Interviewer: The target is a macro domain-containing protein from Peptoniphilus: MKIILCDNNENMIYEWKRVFSNHENINCILGDYCKTAENENVDALVSPANSFGIMDGGLDLYIQEFYLKNNINIQDLVQEEIKRLFYGIQTVGSSIFIKNDFINLIHTPTMKIPGQINDLNAIYFATRNTIICARENGVKKIIIPAFGAGIGNIKYSIVARIMEDAITSLDLNYFKDWKYVNYLVDKEFI

The starting minibinder is: MEKLFRRMGLAKYVNDENLREAFREFYPRFKKYSDYDGDDEDGYDEDEIELMLFLFQRFLLRRGQ

Co-folded model of the target and the binder:
Amino acid sequence: MKIILCDNNENMIYEWKRVFSNHENINCILGDYCKTAENENVDALVSPANSFGIMDGGLDLYIQEFYLKNNINIQDLVQEEIKRLFYGIQTVGSSIFIKNDFINLIHTPTMKIPGQINDLNAIYFATRNTIICARENGVKKIIIPAFGAGIGNIKYSIVARIMEDAITSLDLNYFKDWKYVNYLVDKEFI
Amino acid sequence: MEKLFRRMGLAKYVNDENLREAFREFYPRFKKYSDYDGDDEDGYDEDEIELMLFLFQRFLLRRGQ
């Protein structure tokens, strides 16, 4: 699967290129997100939005307007799938695949409601689950935004390094014991 | 290493040999991509310490394979 990482900020592209230099299936493109999606003939477009599928600000409003110009109310389709699969509240970092007559959408919220991201796990799992969702739906070429930049207000270097780690974590295998896994939960008890 | 463990909130693990060994494997790559290029453990800002803990935890996940 080919992955396009697209942002309109040069610093985001710089940080992505720095950490993804050895990833031959990843292309970092400086440009307008929806225009790049169209020019590259992507099979899937990722929207980060929120747990309620309300697309009224930032990149999500731009994505909603892009689909409306193509006679699709993507926000309505997203909200219907959240109702069907999650009973109205999508888990942060989970992904849903939205087939339609334009570009398929992968909806992966990085926040419950619009605001700052307080948990780096949101970026990590949004990246992992987006790629898993794309693979499971036979996507050949996907466009992905900077999870947690913009409204999330996370430094571009941090976003890039977490997204790279999340993508490499897709090679994880079965765990045989709790030895190292238990260290992962200890932060809650400090 | 001990100071970084304390800054990450891992003070109770500063003498844990498994974590120390894992961190010695993890840290060179973390430093390679850091904006801070010095050797002083106090030179990392708090955002980078938070990232260090986060990525180290994911490194431990891989090591548990």
């Amino acid at each position: 699967m080919k992955i396009i990482l697209c942002d309109n900020n040069e610093n985001m592209i710089y940080e992505w290129k720095r950490v993804f230099s050895n990833h031959e299936n990843i292309n970092c493109i400086l440009g307008d997100y929806c225009k790049t999606a169209e020019n590259e003939n992507v099979d899937a477009l990722v929207s980060p939005a929120n747990s309620f599928g309300i697309m009224d600000g930032g990149l999500d409003l731009y994505i909603q307007e892009f689909y409306l110009k193509n006679n699709i109310n993507i926000q309505d389709l997203v909200q219907e799938e959240i109702k069907r699969l999650f009973y109205g509240i999508q888990t942060v970092g989970s992904s849903i695949f939205i087939k339609n007559d334009f570009i398929n959408l992968i909806h992966t919220p990085t926040m419950k409601i619009p605001g700052q991201i307080n948990d780096l796990n949101a970026i990590y799992f949004a990246t992992r689950n987006t790629i898993i969702c794309a693979r499971e739906n036979g996507v050949k070429k996907i466009i992905i935004p900077a999870f947690g930049a913009g409204i999330g207000n996370i430094k571009y270097s941090i976003v890039a390094r977490i997204m790279e780690d999340a993508i490499t974590s897709l090679d994880l295998n079965y765990f045989k014991d709790w030895k190292y896994v238990n260290y992962l939960v200890d932060k809650e008890f400090i | 290493m001990e100071k970084l463990f304390r800054r990450m909130g891992l003070a109770k693990y500063v003498n844990d040999e498994n974590l120390r060994e894992a961190f010695r494997e993890f840290y060179p790559r973390f430093k390679k991509y850091s904006d801070y290029d010095g050797d002083d453990e106090d030179g990392y800002d708090e955002d980078e310490i938070e990232l260090m803990l986060f990525l180290f935890q994911r490194f431990l996940l891989r090591r548990g394979q």

Designer: All structures and outcomes here are computed, not measured.

Interviewer: What does the binder double mutation Y13->H/L19->F do to target engagement?

Designer: It is predicted to strengthen it. H13 trades the target's Y183 and D186 for a hydrogen bond to its K187 backbone. F19 leaves target Y183 to rest against L184, K187 and F189. Either mutation could be responsible, and this becomes the working design.

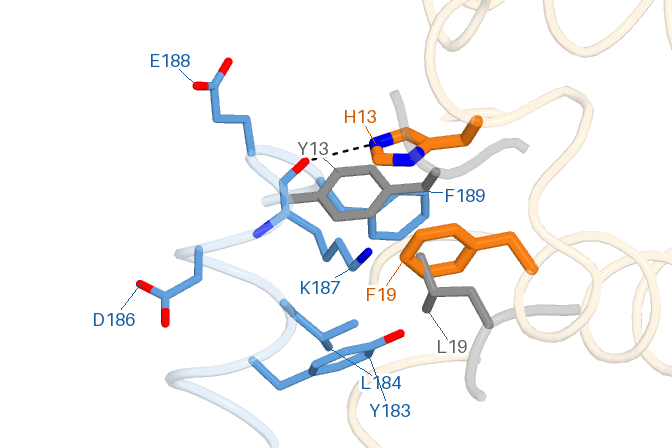
Y13->H/L19->F near target Y183, K187 and F189, with old side chains gray, new ones orange and target residues blue. Dashes in these pictures mark polar contacts in a single prediction; the description keeps to bonds found in a majority of the models.

Interviewer: How would E50->G/R58->H change engagement?

Designer: Predicted engagement weakens sharply, with no reliable placement of the binder. E50 lies against target L120, while R58 hydrogen-bonds to target N121 and leans on Y124. Glycine has no side chain, and histidine probably lacks arginine's reach.

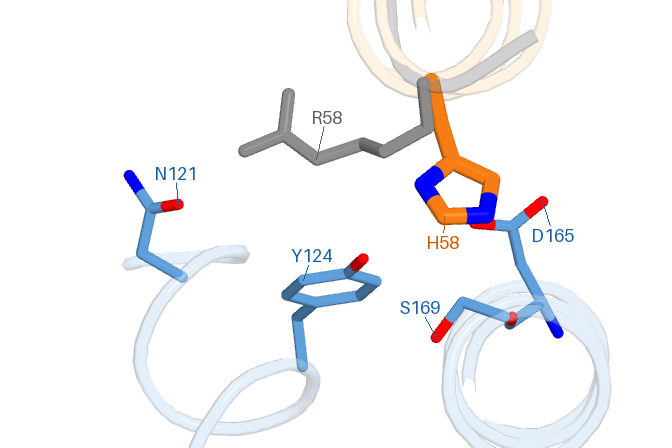
R58->H overlaid on the working design's pose, near target N121 and Y124.

Interviewer: Does Y33->W/R62->H make a weaker binder?

Designer: Yes, in the prediction. W33 still touches target R18, V19 and R161 but loses a backbone hydrogen bond with R161. H62 stays against target S169 and L172 but gives up the salt bridge to D165, plausibly because histidine is mostly uncharged.

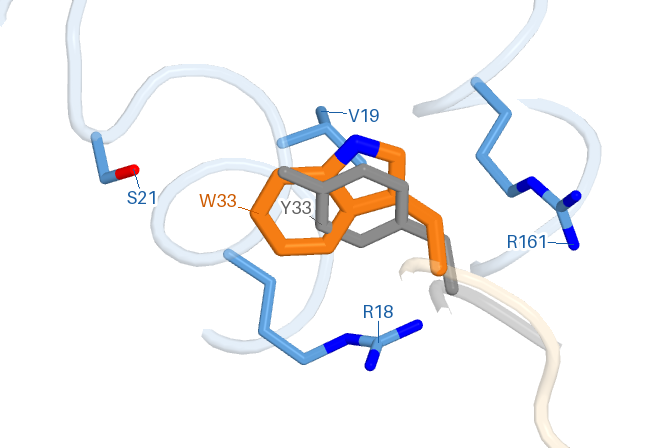
Y33->W beside target R18, V19 and R161.

Interviewer: In brief, what is the effect of R62->L/G64->L on binding?

Designer: Strongly negative, as modelled, leaving no trustworthy complex. Leucine cannot replace R62's salt bridge to target D165. G64 only grazes target Y180, but its flexibility may matter to the binder's tail.

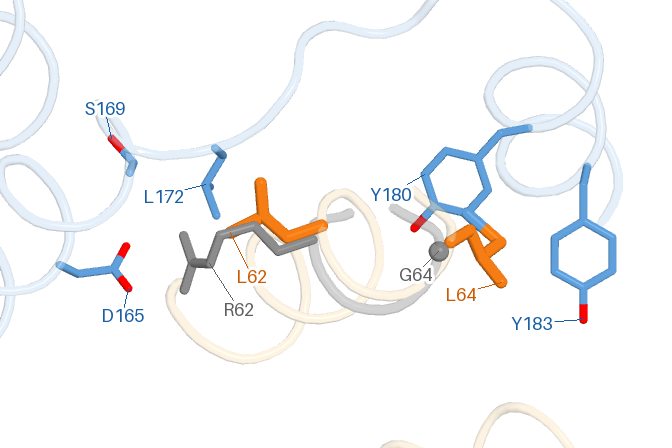
R62->L/G64->L near target D165, S169 and Y180.

Interviewer: How does L10->E/F54->V compare with the working design?

Designer: Its predicted affinity falls far short, and its placement is uncertain. F54 nestles among target L120, N121, Y124 and I162, a space valine probably underfills. Glutamate also puts a charge where L10 meets target F189.

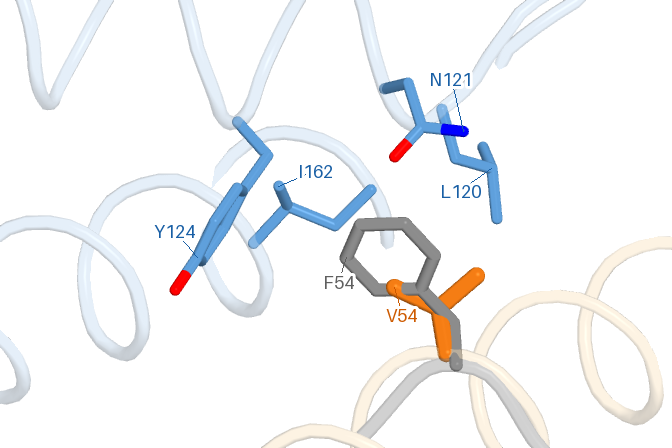
F54->V overlaid on the working design's pose, among target L120, N121, Y124 and I162.

Interviewer: True or false: H13->Y/D16->N would boost affinity.

Designer: False; computed affinity goes down. Y13 keeps the hydrogen bond to target K187's backbone, while N16 exchanges a salt bridge with that lysine for a hydrogen bond to target Y183. Losing the charge pair may contribute.

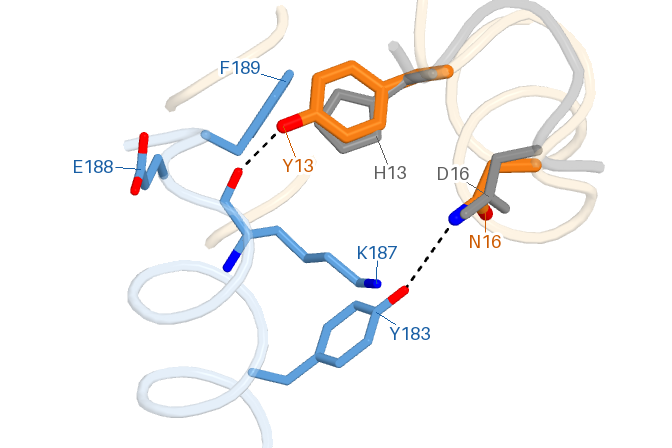
H13->Y/D16->N near target Y183, K187 and F189.

Interviewer: What do you expect from F19->A/L51->A?

Designer: Stronger predicted engagement, so both mutations join the working design. A19 retains only target F189, and A51 only target I158. Meanwhile binder L55 gains target R161 and I162, both former neighbours of L51. Smaller side chains may let the helices settle differently, though the contacts alone don't explain the gain.

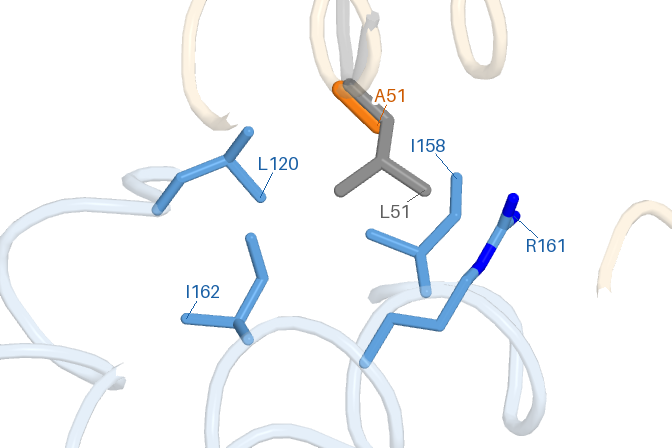
L51->A beside target I158, R161 and I162.

Interviewer: How would H13->Y/F30->W alter engagement?

Designer: It weakens modelled engagement. H13 holds target K187 and F189, whereas Y13 finds no lasting partner. W30 stays against target R161 and adds a backbone hydrogen bond, but binder E48 loses its salt bridge to that arginine.

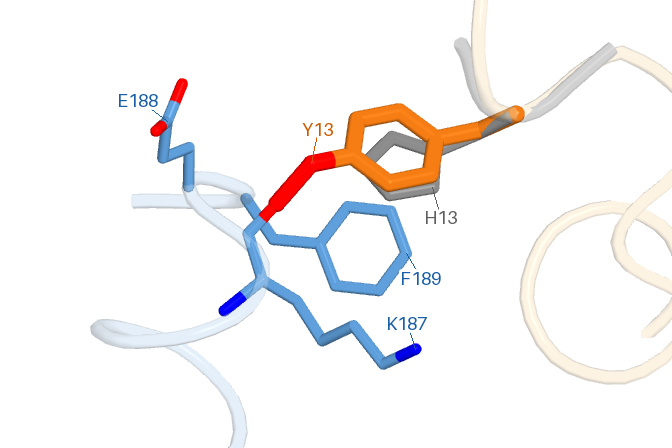
H13->Y near target K187, E188 and F189.

Interviewer: Is the S34->N/E48->R mutant a weaker binder?

Designer: Yes, it is predicted to be much weaker. E48's salt bridge with target R161 gives way to an arginine beside target K155, so repulsion is a likely cause. Binder position 34 only brushes the target with either side chain.

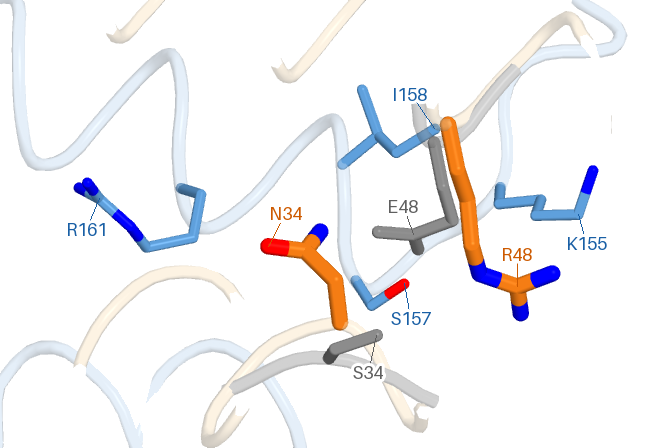
S34->N/E48->R near target K155, I158 and R161.

Interviewer: Briefly, what is the effect of N18->D/R29->K?

Designer: Positive, by prediction, and both carry forward into the working design. D18 just reaches target Y183, where N18 has no stable contact, and K29 preserves the salt bridge to target E164. The benefit may be indirect: binder E48 gains a salt bridge to target K155, and binder L61 reaches target I190.

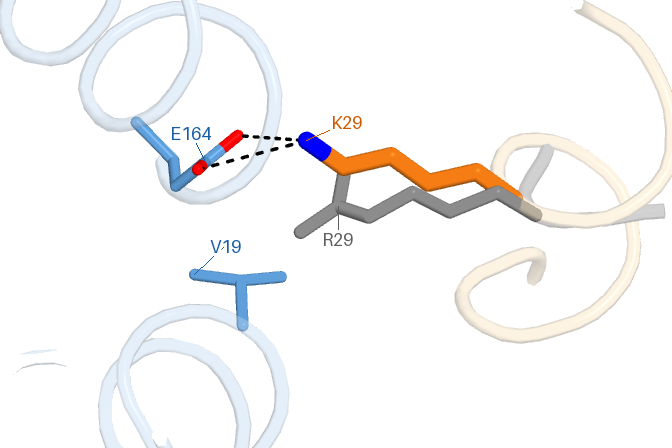
R29->K near target V19 and E164.

Interviewer: How does R58->Y/L61->S compare with that working design?

Designer: It falls far below it in expected affinity, with no dependable bound arrangement. Tyrosine may not reproduce R58's hydrogen bond to target N121, and small, polar serine seems ill suited to L61's place among target Y174, L184 and I190.

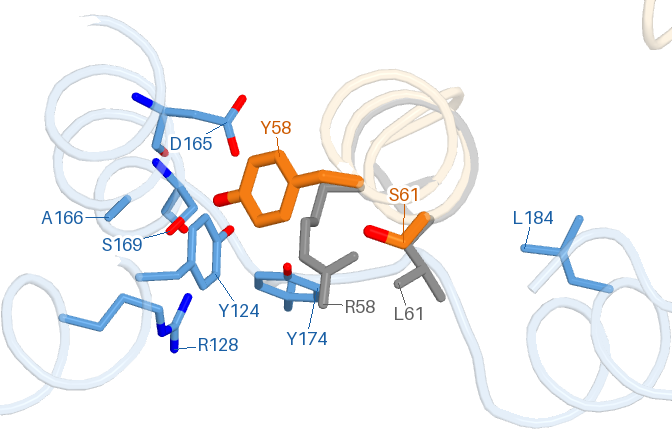
R58->Y/L61->S overlaid on the working design's pose, near target Y124, Y174 and L184.

Interviewer: True or false: D35->S/L55->Y would raise affinity.

Designer: False; predicted affinity drops steeply, and no convincing complex emerges. Tyrosine may be too bulky where L55 fits against target I162 and D165. Serine removes D35's charge near target E15, but could also cost its hydrogen bond to target S157.

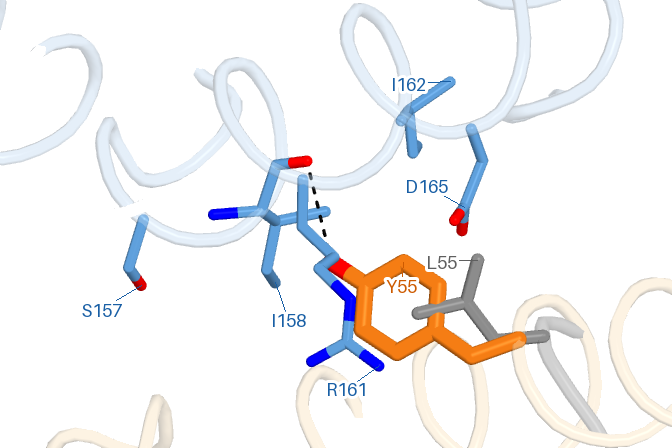
L55->Y beside target R161, I162 and D165.

Interviewer: What consequence would D45->E/L61->I have?

Designer: Weaker engagement is predicted. E45 keeps the charge yet loses the salt bridge to target K155. I61 holds target L184 but exchanges Y174 and I190 for F175. Binder H13 also lets go of target K187, so even conservative mutations seem to shift the fit.

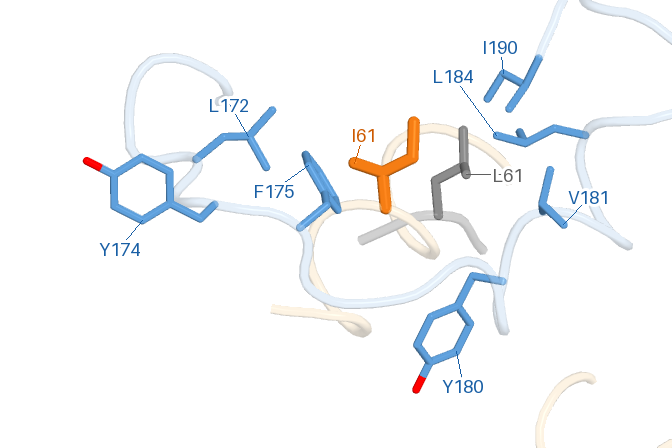
L61->I among target Y174, F175, L184 and I190.

Interviewer: How would L55->K/Q65->A change engagement?

Designer: It greatly weakens computed engagement, leaving the binding mode unresolved. Lysine puts a charge at L55's spot against the target's hydrophobic I162. Alanine removes the side chain with which Q65 meets target N173, F175 and K176.

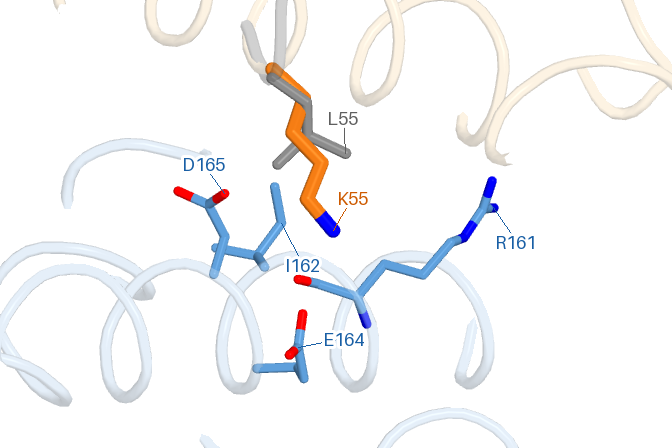
L55->K overlaid on the working design's pose, near target R161, I162 and D165.

Interviewer: Does H13->Q/E48->D weaken binding?

Designer: Yes, as modelled. D48 keeps the salt bridges to target K155 and R161. Q13 touches target I190 but lacks histidine's hydrogen bond to the K187 backbone, making it the likelier cause.

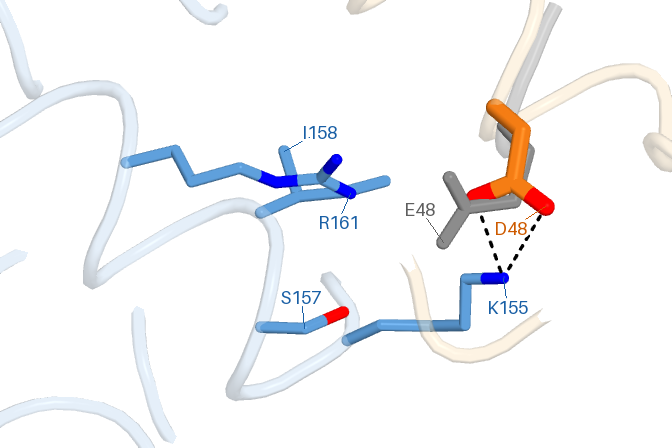
E48->D near target K155 and R161.

Interviewer: In short, what does D16->L/E50->F do to binding?

Designer: The predicted effect is strongly negative, and the binder has no credible placement. D16 only skims target F189, and E50 rests on target L120, so the contacts explain little. Losing two acidic side chains may matter.

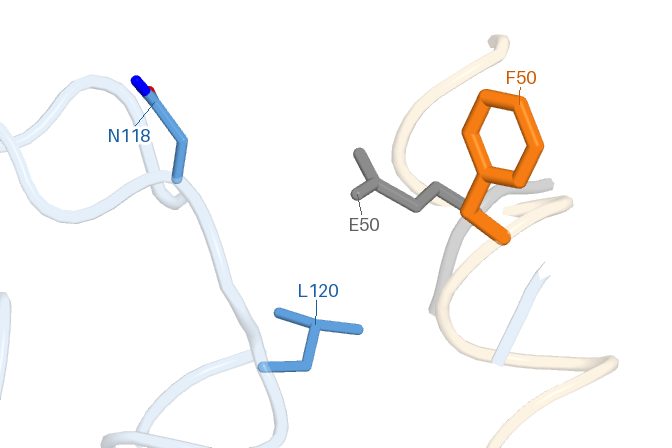
E50->F near target N118 and L120.

Interviewer: Which design comes out best overall?

Designer: The one carrying Y13->H/N18->D/L19->A/R29->K/L51->A. It has a confidently modelled interface and is predicted to engage far better than the start: MEKLFRRMGLAKHVNDEDAREAFREFYPKFKKYSDYDGDDEDGYDEDEIEAMLFLFQRFLLRRGQ

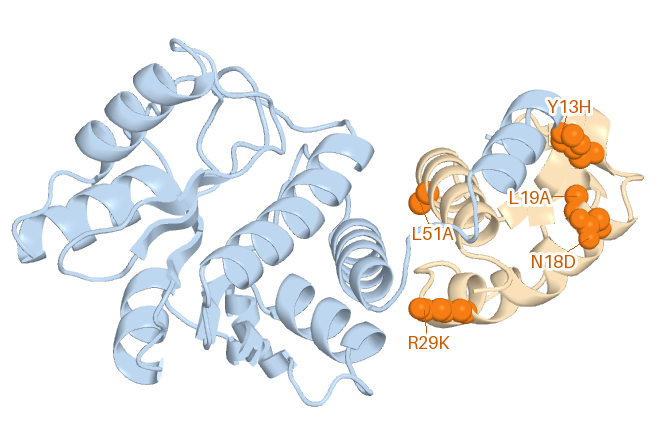
The final complex, with the target pale blue, the binder pale orange and side chains that differ from the start as orange spheres.

Interviewer: What does this target want from a binder?

Designer: The mutations come in pairs, so individual roles are inferred. The predictions favor an interface built on the binder's fourth helix: aromatic F54 against target L120 and Y124, leucine at 55 against target I162, and leucine at 61 among target Y174, L184 and I190. Alanine suffices at binder positions 19 and 51.

Around that core, they favor binder arginines at 58 and 62 for target N121 and D165, aspartate at 45 and an acid at 48 for the target's basic K155 and R161 patch, a positive charge at 29 for target E164, and histidine at 13 for the target's K187 backbone. In the binder, they disfavor a positive charge at 48, bulk or charge at 55, smaller side chains at 54 and 61, and replacing E50, R58 or R62.